# A minibinder and a zinc-ribbon domain-containing protein

The target was a zinc-ribbon domain-containing protein from Eubacteriales.

Target sequence: MDFFEKVGGTITGKSKELAKKAKEVADAAKLSSQISSEKDKINKNYIEIGRAYYNAHLHEENYDYEGLCGEITVSMDKITELKKDIQTLKGTKCCESCGAELPKDAAYCLSCGTKVEEEVEEEDL

Starting binder: SRREREKREFFETVREMMEKLRDLPLEVVRKQGKTPAARRRLKRKARRTLERLAGLAAEIMREEYGFTDEELRAFEREMAKILAAFN

In silico complex, binder last:
């Protein structure tokens, strides 16, 4: 992205930090949007399985769900990889209670003892 | 002057950056904001993130370019216009 380089090319440490953080925001938003797209595909395929099941029941027929199930698995795997990319992008997380920086896999805040809950629920679906 | 041209160029570059960054989180809100509560949460998160970026830019403007308090208030007004999408 040209404008991130333009900001960083102003030749200061803070300008490079600004450009880096801006790119992180853009990348995180793109990854979240991709996860949402994959979740939509999964839901569409769930609906199609339900429709196929009901139709097969009505006509006393068999239907081969392997293709639809396979597509769901592919999307689930993609979501797992996209979530890893977001974790790599963040590196750490913050305690919602006291603001302390935590390792990404912390179960409890080392500073205040609060149980660490997962942020942004939409990324988990 | 050169200094004033550099200040104007940095200001415009940051404004352009923030406008482009606004659109990506808005798409996330649209795609993931299935309920009013989810939309509010997503907007608040996006607003906080973009406000932090604007704050860093304002620090650079003051410390490295010598923007005056009046000029920084003008910048804050421009950022408020961009961030209004998350109100």
């Amino acid at each position: 992205m040209d404008f991130f380089e333009k900001v960083g090319g102003t030749i200061t440490g803070k300008s490079k930090e600004l450009a880096k953080k801006a790119k992180e925001v853009a990348d995180a938003a793109k990854l979240s949007s991709q996860i949402s797209s994959e979740k939509d595909k999964i839901n569409k395929n769930y609906i199609e399985i339900g429709r196929a099941y009901y139709n097969a029941h009505l006509h006393e027929e068999n239907y081969d769900y392997e293709g639809l199930c396979g597509e769901i698995t592919v999307s689930m795997d993609k979501i797992t990889e996209l979530k890893k990319d977001i974790q790599t992008l963040k590196g750490t997380k913050c305690c919602e209670s006291c603001g302390a920086e935590l390792p990404k896999d912390a179960a409890y805040c080392l500073s205040c003892g609060t149980k660490v809950e997962e942020e942004v629920e939409e990324e988990d679906l | 002057s050169r200094r004033e041209r550099e200040k104007r160029e940095f200001f415009e570059t940051v404004r352009e950056m923030m406008e482009k960054l606004r659109d990506l989180p808005l798409e996330v809100v649209r795609k993931q904001g299935k309920t009013p509560a989810a939309r509010r949460r997503l907007k608040r998160k996006a607003r906080r993130t973009l406000e932090r970026l604007a704050g860093l830019a304002a620090e650079i403007m003051r410390e490295e370019y010598g923007f005056t308090d009046e000029e920084l208030r003008a910048f804050e007004r421009e950022m408020a216009k961009i961030l209004a999408a998350f109100n």

All structures here were computed, and every statement about binding is a prediction from a modeled interface, not a measurement.

## Contacts around target Lys6, Lys14 and Leu18

The binder variant Phe10→Leu/Ala57→Ser/Glu63→Asp was predicted to weaken binding, and it could not be placed reliably on the target. In the starting design, the initial baseline, Phe10 had grazed target Thr10, Ser15 and Leu18, Ala57 had rested on Leu18, and Glu63 had formed a salt bridge with Lys14. Serine added polarity beside a hydrophobic residue, while the shorter aspartate may have struggled to reach the lysine.

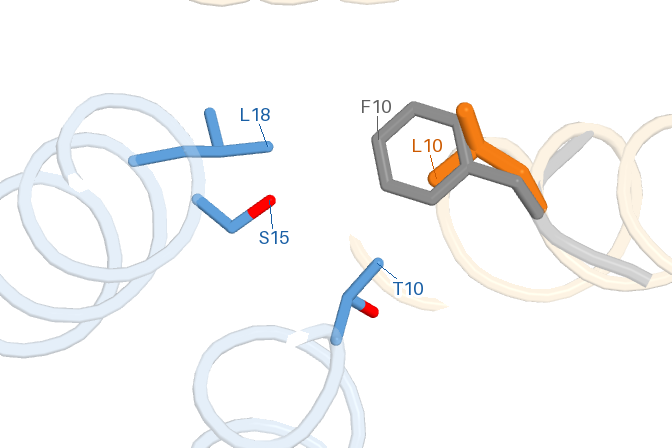
Phe10→Leu laid onto the baseline pose near target Thr10, Ser15 and Leu18, with the old side chain gray, the new one orange and target residues blue. In every panel, a dashed line is a polar contact in that particular model; the text follows the consensus of the predictions, so the two can differ.

Lys20→Met/Leu56→Phe left predicted binding about the same, and the baseline stood. On helix 1, Met20 kept the lysine's contact with target Phe3 and added Phe4. On helix 2, Phe56 retained target Glu17 and Leu18 and reached Lys14. Both sites accepted these hydrophobic side chains, but broader contact brought no net benefit.

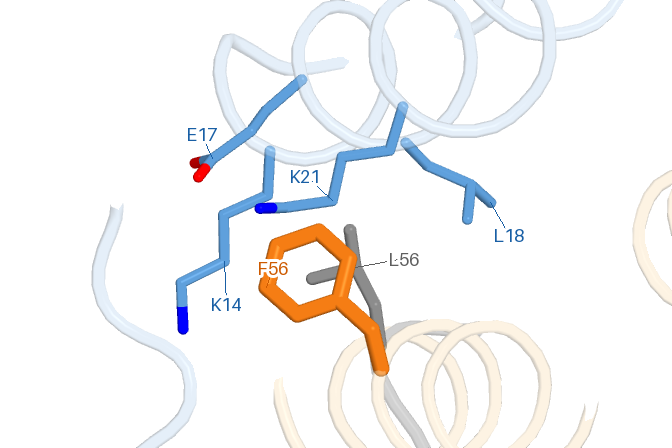
Leu56→Phe beside target Lys14, Glu17, Leu18 and Lys21.

Thr13→Asn/Ala38→Pro also made little predicted difference and was not kept. Thr13 had lain against target Lys6 and Val7. Asparagine held only Lys6, while binder Met17 picked up Val7, perhaps compensating. Position 38 had no stable contact with either side chain.

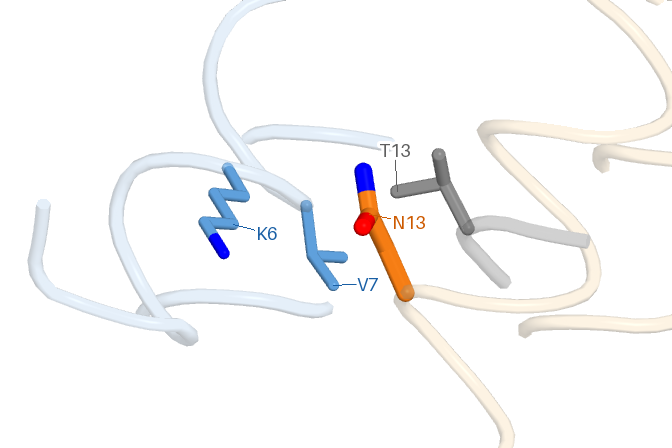
Thr13→Asn with target Lys6 and Val7.

## The hydrophobic face of helix 2

Gln32→His/Ala57→Arg/Ile60→Val was predicted to weaken binding greatly, leaving no dependable model of the complex. Gln32 had hydrogen-bonded to the backbone of target Ser32, Ala57 had touched Leu18, and Ile60 had covered Lys14 and Leu18. A long, charged arginine and a shortened neighbor plausibly spoiled the fit around that leucine.

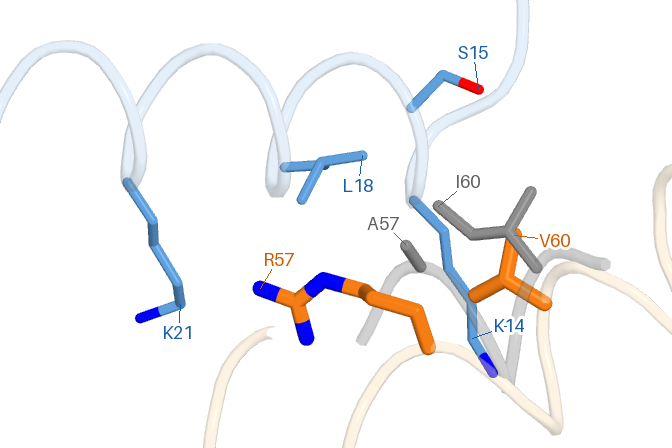
Ile60→Val and Ala57→Arg laid onto the baseline pose near target Lys14, Ser15, Leu18 and Lys21.

A large predicted loss of binding also followed Leu24→Ala/Ile60→Arg, whose pose was uncertain. Alanine removed most of the side chain that had met target Ala26 and Lys30. Arginine brought positive charge to a site beside target Lys14 and the nonpolar Leu18. Either change could have been costly.

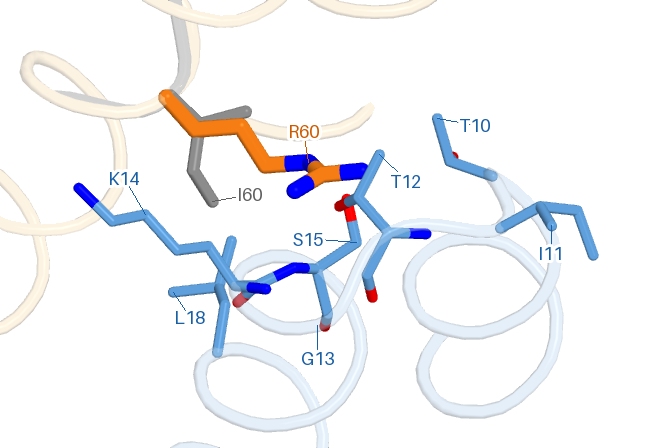
Ile60→Arg superimposed on the baseline pose, with target Thr12, Lys14, Ser15 and Leu18 among the residues drawn.

Phe10→Val/Leu53→Gln/Glu64→Asp was predicted to weaken binding sharply and gave no trustworthy pose. Leu53 had sat against target Lys21, Ala22 and Val25, a surface offering little to a polar amide. The variant also shrank Phe10 and shortened Glu64, which had hydrogen-bonded to target Thr12, so the loss had several possible sources.

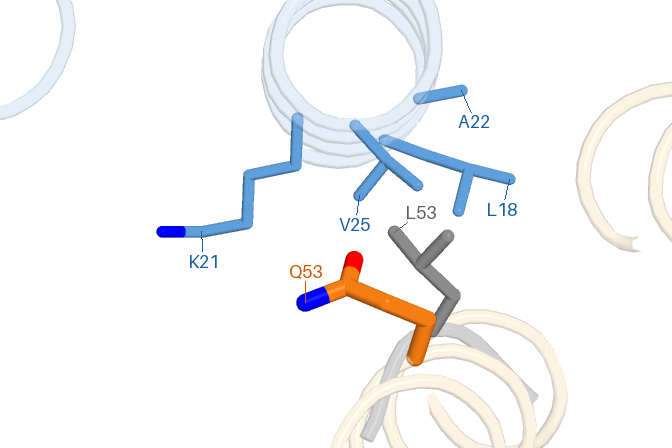
Leu53→Gln overlaid on the baseline pose beside target Leu18, Lys21, Ala22 and Val25.

With Glu27→Asp/Gln32→His/Leu53→Glu, predicted binding was again far weaker and the placement unresolved. Glu27 had only brushed target Ser33, and histidine may not have reproduced the hydrogen bond of Gln32. The likelier problem was a carboxylate against target Ala22 and Val25, where the cost of shedding water could outweigh any attraction to Lys21.

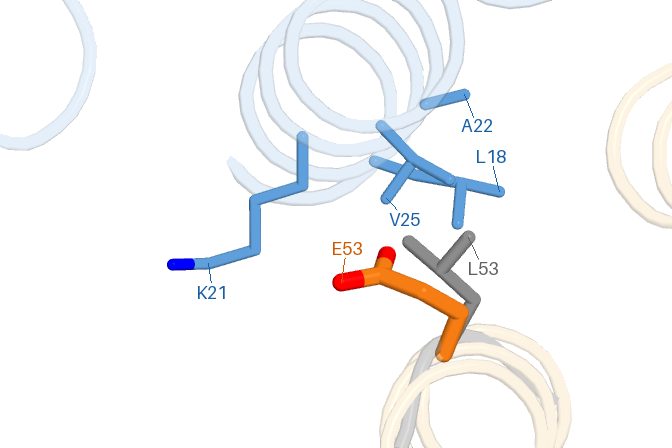
Leu53→Glu placed on the baseline pose among target Leu18, Lys21, Ala22 and Val25.

Lys20→Val/Leu56→Lys/Ile60→Trp was predicted to weaken binding severely, with no reliable complex. Valine shortened the side chain facing target Phe3. On helix 2, both Leu56 and Ile60 had covered target Leu18, and a charged lysine and a bulky tryptophan may have disrupted that shared packing.

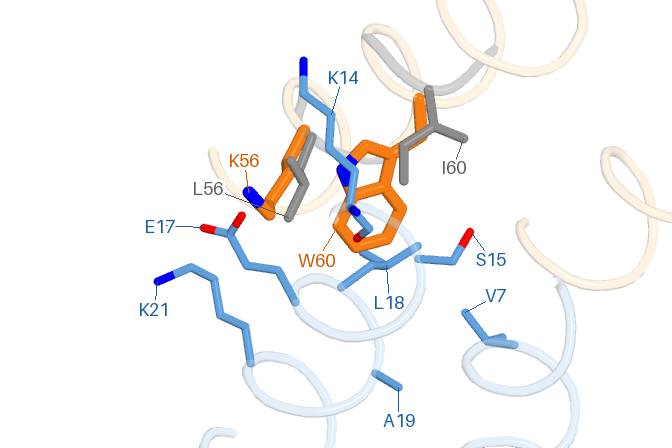
Ile60→Trp and Leu56→Lys laid onto the baseline pose near target Lys14, Ser15, Glu17, Leu18 and Lys21.

For Phe10→Ser/Leu53→Glu/Glu64→His, the prediction was much weaker binding and an unsettled pose. The variant removed the Phe10 ring and changed the hydrogen-bonding partner of target Thr12. Glutamate at 53 had now accompanied a large loss alongside different replacements, suggesting that target Ala22 and Val25 favored a hydrophobic neighbor. None of these variants displaced the starting design.

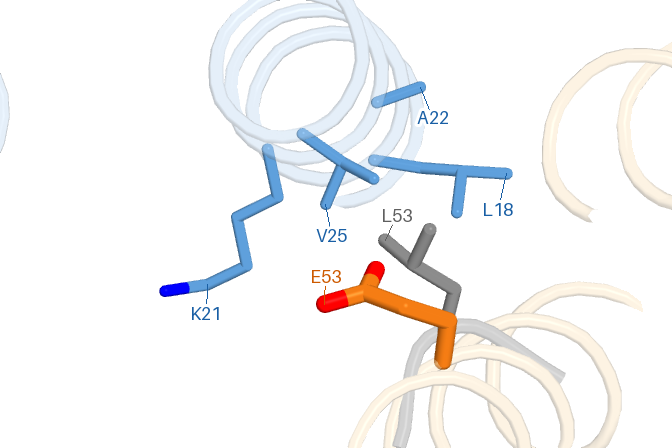
Leu53→Glu on the baseline pose, facing target Leu18, Lys21, Ala22 and Val25.

## The end of helix 2 and the region of target Ser32

Leu56→Met/Tyr65→Phe was predicted to strengthen binding and became the baseline. Flexible, nonpolar methionine kept the leucine's contacts with target Glu17 and Leu18. Phe65 had no stable contact, where tyrosine had skimmed target Thr10. Elsewhere, binder Gln32 gained a hydrogen bond to target Ser32, while binder Glu16 lost its salt bridge to target Lys6. These shifts did not clearly explain the gain.

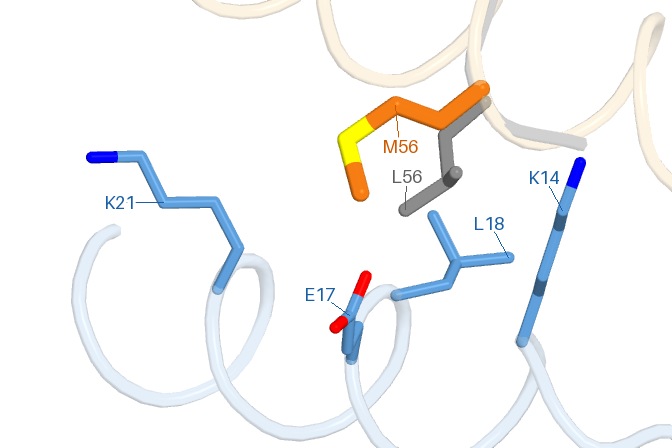
Leu56→Met alongside target Lys14, Glu17, Leu18 and Lys21.

Thr13→Ser/Gln32→Arg had essentially no effect on predicted binding and was set aside. Serine, lacking threonine's methyl group, reduced the packing on target Val7 to a light touch. Arginine kept a hydrogen bond to target Ser32 but gave up those that glutamine had made to its backbone and to Ser36.

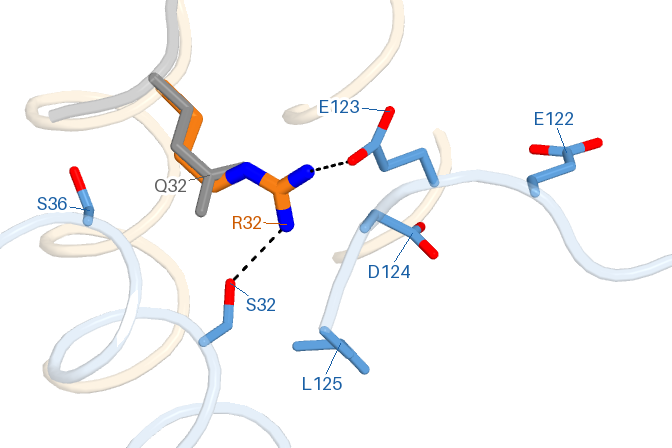
Gln32→Arg near target Ser32, Ser36 and the Glu122 to Leu125 segment.

Lys20→Leu/Ile60→Gln/Glu64→Ser was predicted to weaken binding greatly, and its pose was indeterminate. Leucine seemed chemically suited to target Phe3, and Glu64 had no lasting contact in this baseline. Suspicion therefore fell on glutamine, which put a polar group where Ile60 had covered target Leu18 and Lys14.

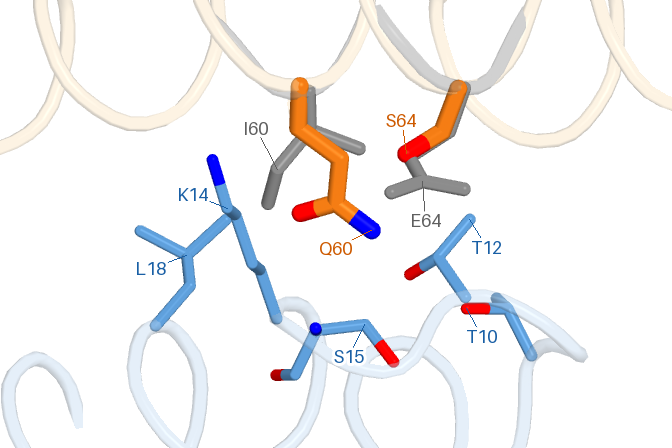
Ile60→Gln and Glu64→Ser laid onto the baseline pose near target Thr10, Thr12, Lys14, Ser15 and Leu18.

Stronger binding was predicted for Thr13→Ser/Asp23→Gly/Gln32→Arg, which became the baseline. Ser13 again only grazed target Lys6 and Val7, but Arg32 now hydrogen-bonded to the backbone of target Glu123 as well as to Ser32. Binder Glu16 and Lys45 formed salt bridges with target Lys6 and Asp124, respectively, and binder Met17 gained target Val7.

Because the other two replacements had been neutral as a pair, Asp23→Gly made the difference in this setting. Neither aspartate nor glycine held a steady contact, so the effect was presumably indirect, perhaps through helix flexibility or the removal of negative charge.

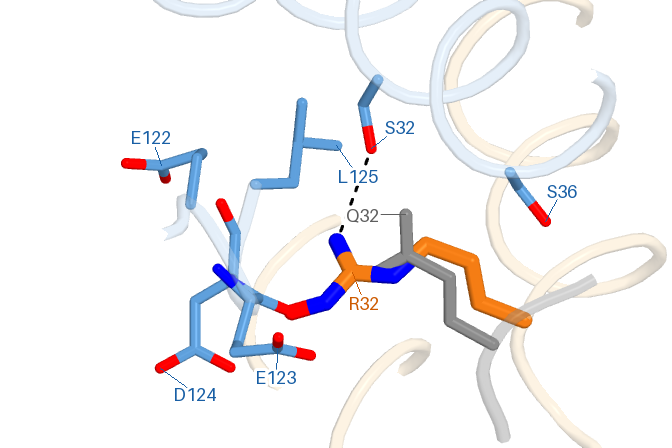
Gln32→Arg with target Ser32, Ser36, Glu123 and Asp124 among the residues shown.

## Helix 1 and the adjoining loop

Phe10→Trp/Lys31→Thr/Glu64→Gln was predicted to weaken binding and was dropped. Tryptophan traded target Thr10 for Phe4, Ser15 and Leu18, and Gln64 hydrogen-bonded to Thr12. However, the short Thr31 lost the lysine's packing on target Ser33 and its hydrogen bonds with Ser36 and Ser37. The salt bridges to target Lys6 and Asp124 also disappeared. These losses apparently outweighed the new packing.

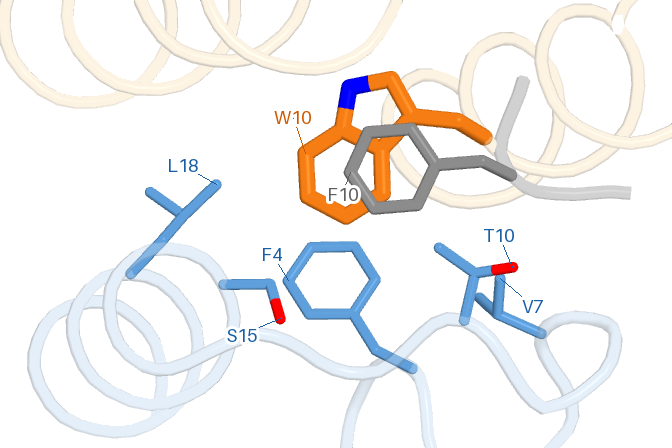
Phe10→Trp amid target Phe4, Val7, Thr10, Ser15 and Leu18.

Arg32→Tyr/Lys34→Arg/Leu53→Val brought a steep fall in predicted binding and was discarded. Tyr32 lay against target Ser36 and Ser37 without arginine's hydrogen bonds, and neighboring Lys31 lost its bond to Ser37. Arg34, in the loop, only skirted target Asp40 and Asn43. Val53 scarcely reached the surface that leucine had covered from target Leu18 to Val25, suggesting that length mattered there as well as hydrophobicity.

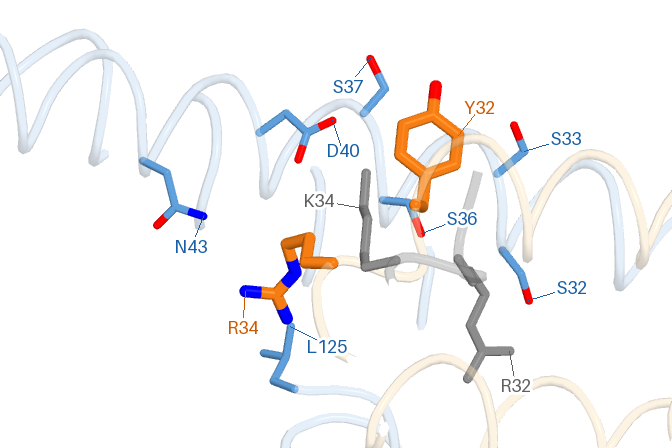
Arg32→Tyr and Lys34→Arg near target Ser32, Ser36, Ser37, Asp40 and Asn43.

Lys20→Phe/Pro25→Leu/Ala38→Glu was predicted to strengthen binding and was adopted as the baseline. Where lysine had met only target Phe3, Phe20 engaged Met1, Phe3 and Phe4. Leu25 settled against target Val25 and Leu125, whereas proline had made only glancing contacts. Position 38 still had no steady partner. Binder Lys34 gained a salt bridge to target Asp40, while those to Lys6 and Asp124 were lost. Added hydrophobic packing was a plausible cause, though no replacement was tested alone.

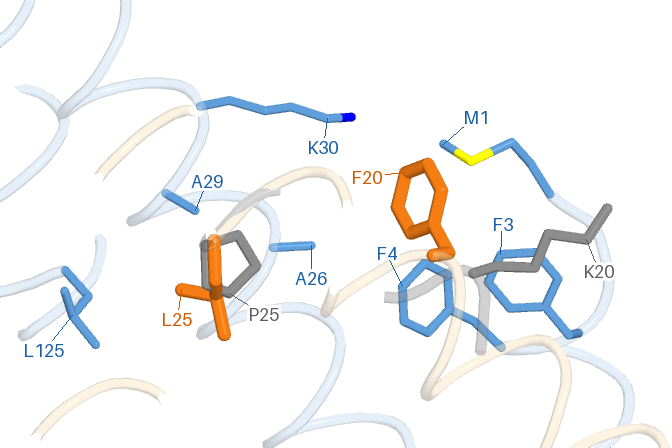
Lys20→Phe and Pro25→Leu with target Met1, Phe3, Phe4, Ala29 and Leu125 among the residues drawn.

Met17→Gln/Glu27→Trp/Glu63→Arg was predicted to weaken binding drastically and was not retained. Met17 had bridged target Phe3, Phe4, Val7, Leu18 and Ala22, but polar glutamine kept only Phe3. Charge reversal at 63 removed the salt bridge to target Lys14. New packing of Trp27 on target Ser33 evidently could not compensate.

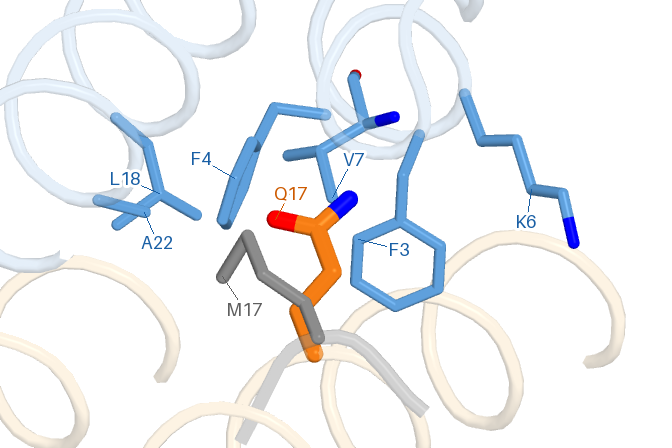
Met17→Gln facing target Phe3, Phe4, Val7, Leu18 and Ala22.

Predicted binding held roughly level with Leu21→Ile/Arg32→Lys/Ala57→Ile, so the baseline remained. Ile21 kept target Ala22 but lost Val25 and Ala26, while Ile57 pressed on Leu18, which alanine had only brushed. Lys32 preserved the hydrogen bond to target Ser32 and added one to the backbone of Leu125. Gains and losses may have canceled.

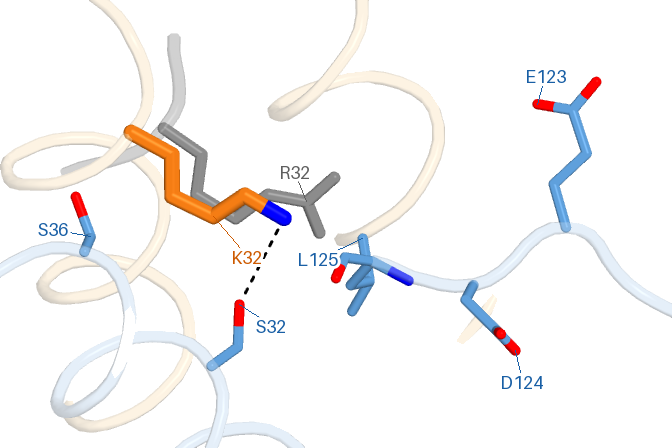
Arg32→Lys near target Ser32, Ser36, Glu123, Asp124 and Leu125.

## The whole interface

The best design carried Thr13→Ser/Lys20→Phe/Asp23→Gly/Pro25→Leu/Gln32→Arg/Ala38→Glu/Leu56→Met/Tyr65→Phe. It was predicted to bind far more strongly than the starting binder, with a confidently modeled interface.

Final binder: SRREREKREFFESVREMMEFLRGLLLEVVRKRGKTPAERRRLKRKARRTLERLAGMAAEIMREEFGFTDEELRAFEREMAKILAAFN

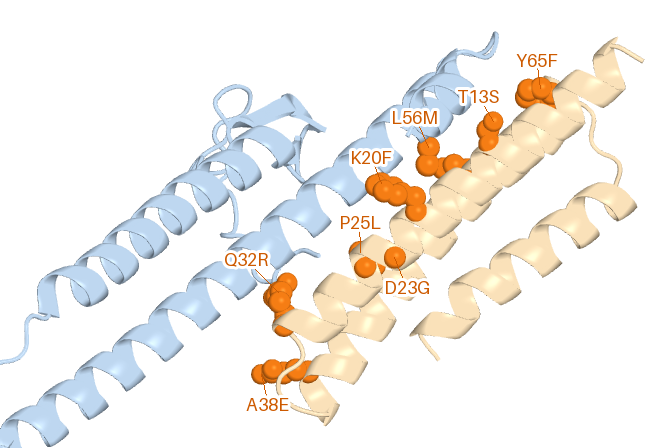
The final complex, with the target pale blue, the binder pale orange and side chains that differ from the start as orange spheres.

The predictions favored a hydrophobic center: binder Met17 between target Phe3, Phe4, Val7, Leu18 and Ala22, with Leu53 and Ile60 flanking Leu18. Every variant altering one of these binder residues was predicted to bind much more weakly, although each included other replacements. Methionine or another sizable nonpolar residue suited position 56, and leucine or isoleucine suited 21. Binder Phe10, Phe20, Leu24 and Leu25 extended the packing, with Phe20 covering the target's N terminus and Leu25 reaching its C terminus.

At the edges, the models favored long polar side chains on the binder: Glu63 opposite target Lys14, Lys31 along target Ser33 to Ser37, arginine or lysine at 32 beside target Ser32, and Lys34 near target Asp40. Gly23 helped without a steady contact of its own. The predictions argued against polar or charged groups at 17, 53 and 60, shorter side chains at 31, 53 and 60, tryptophan at 60, and positive charge facing target Lys14.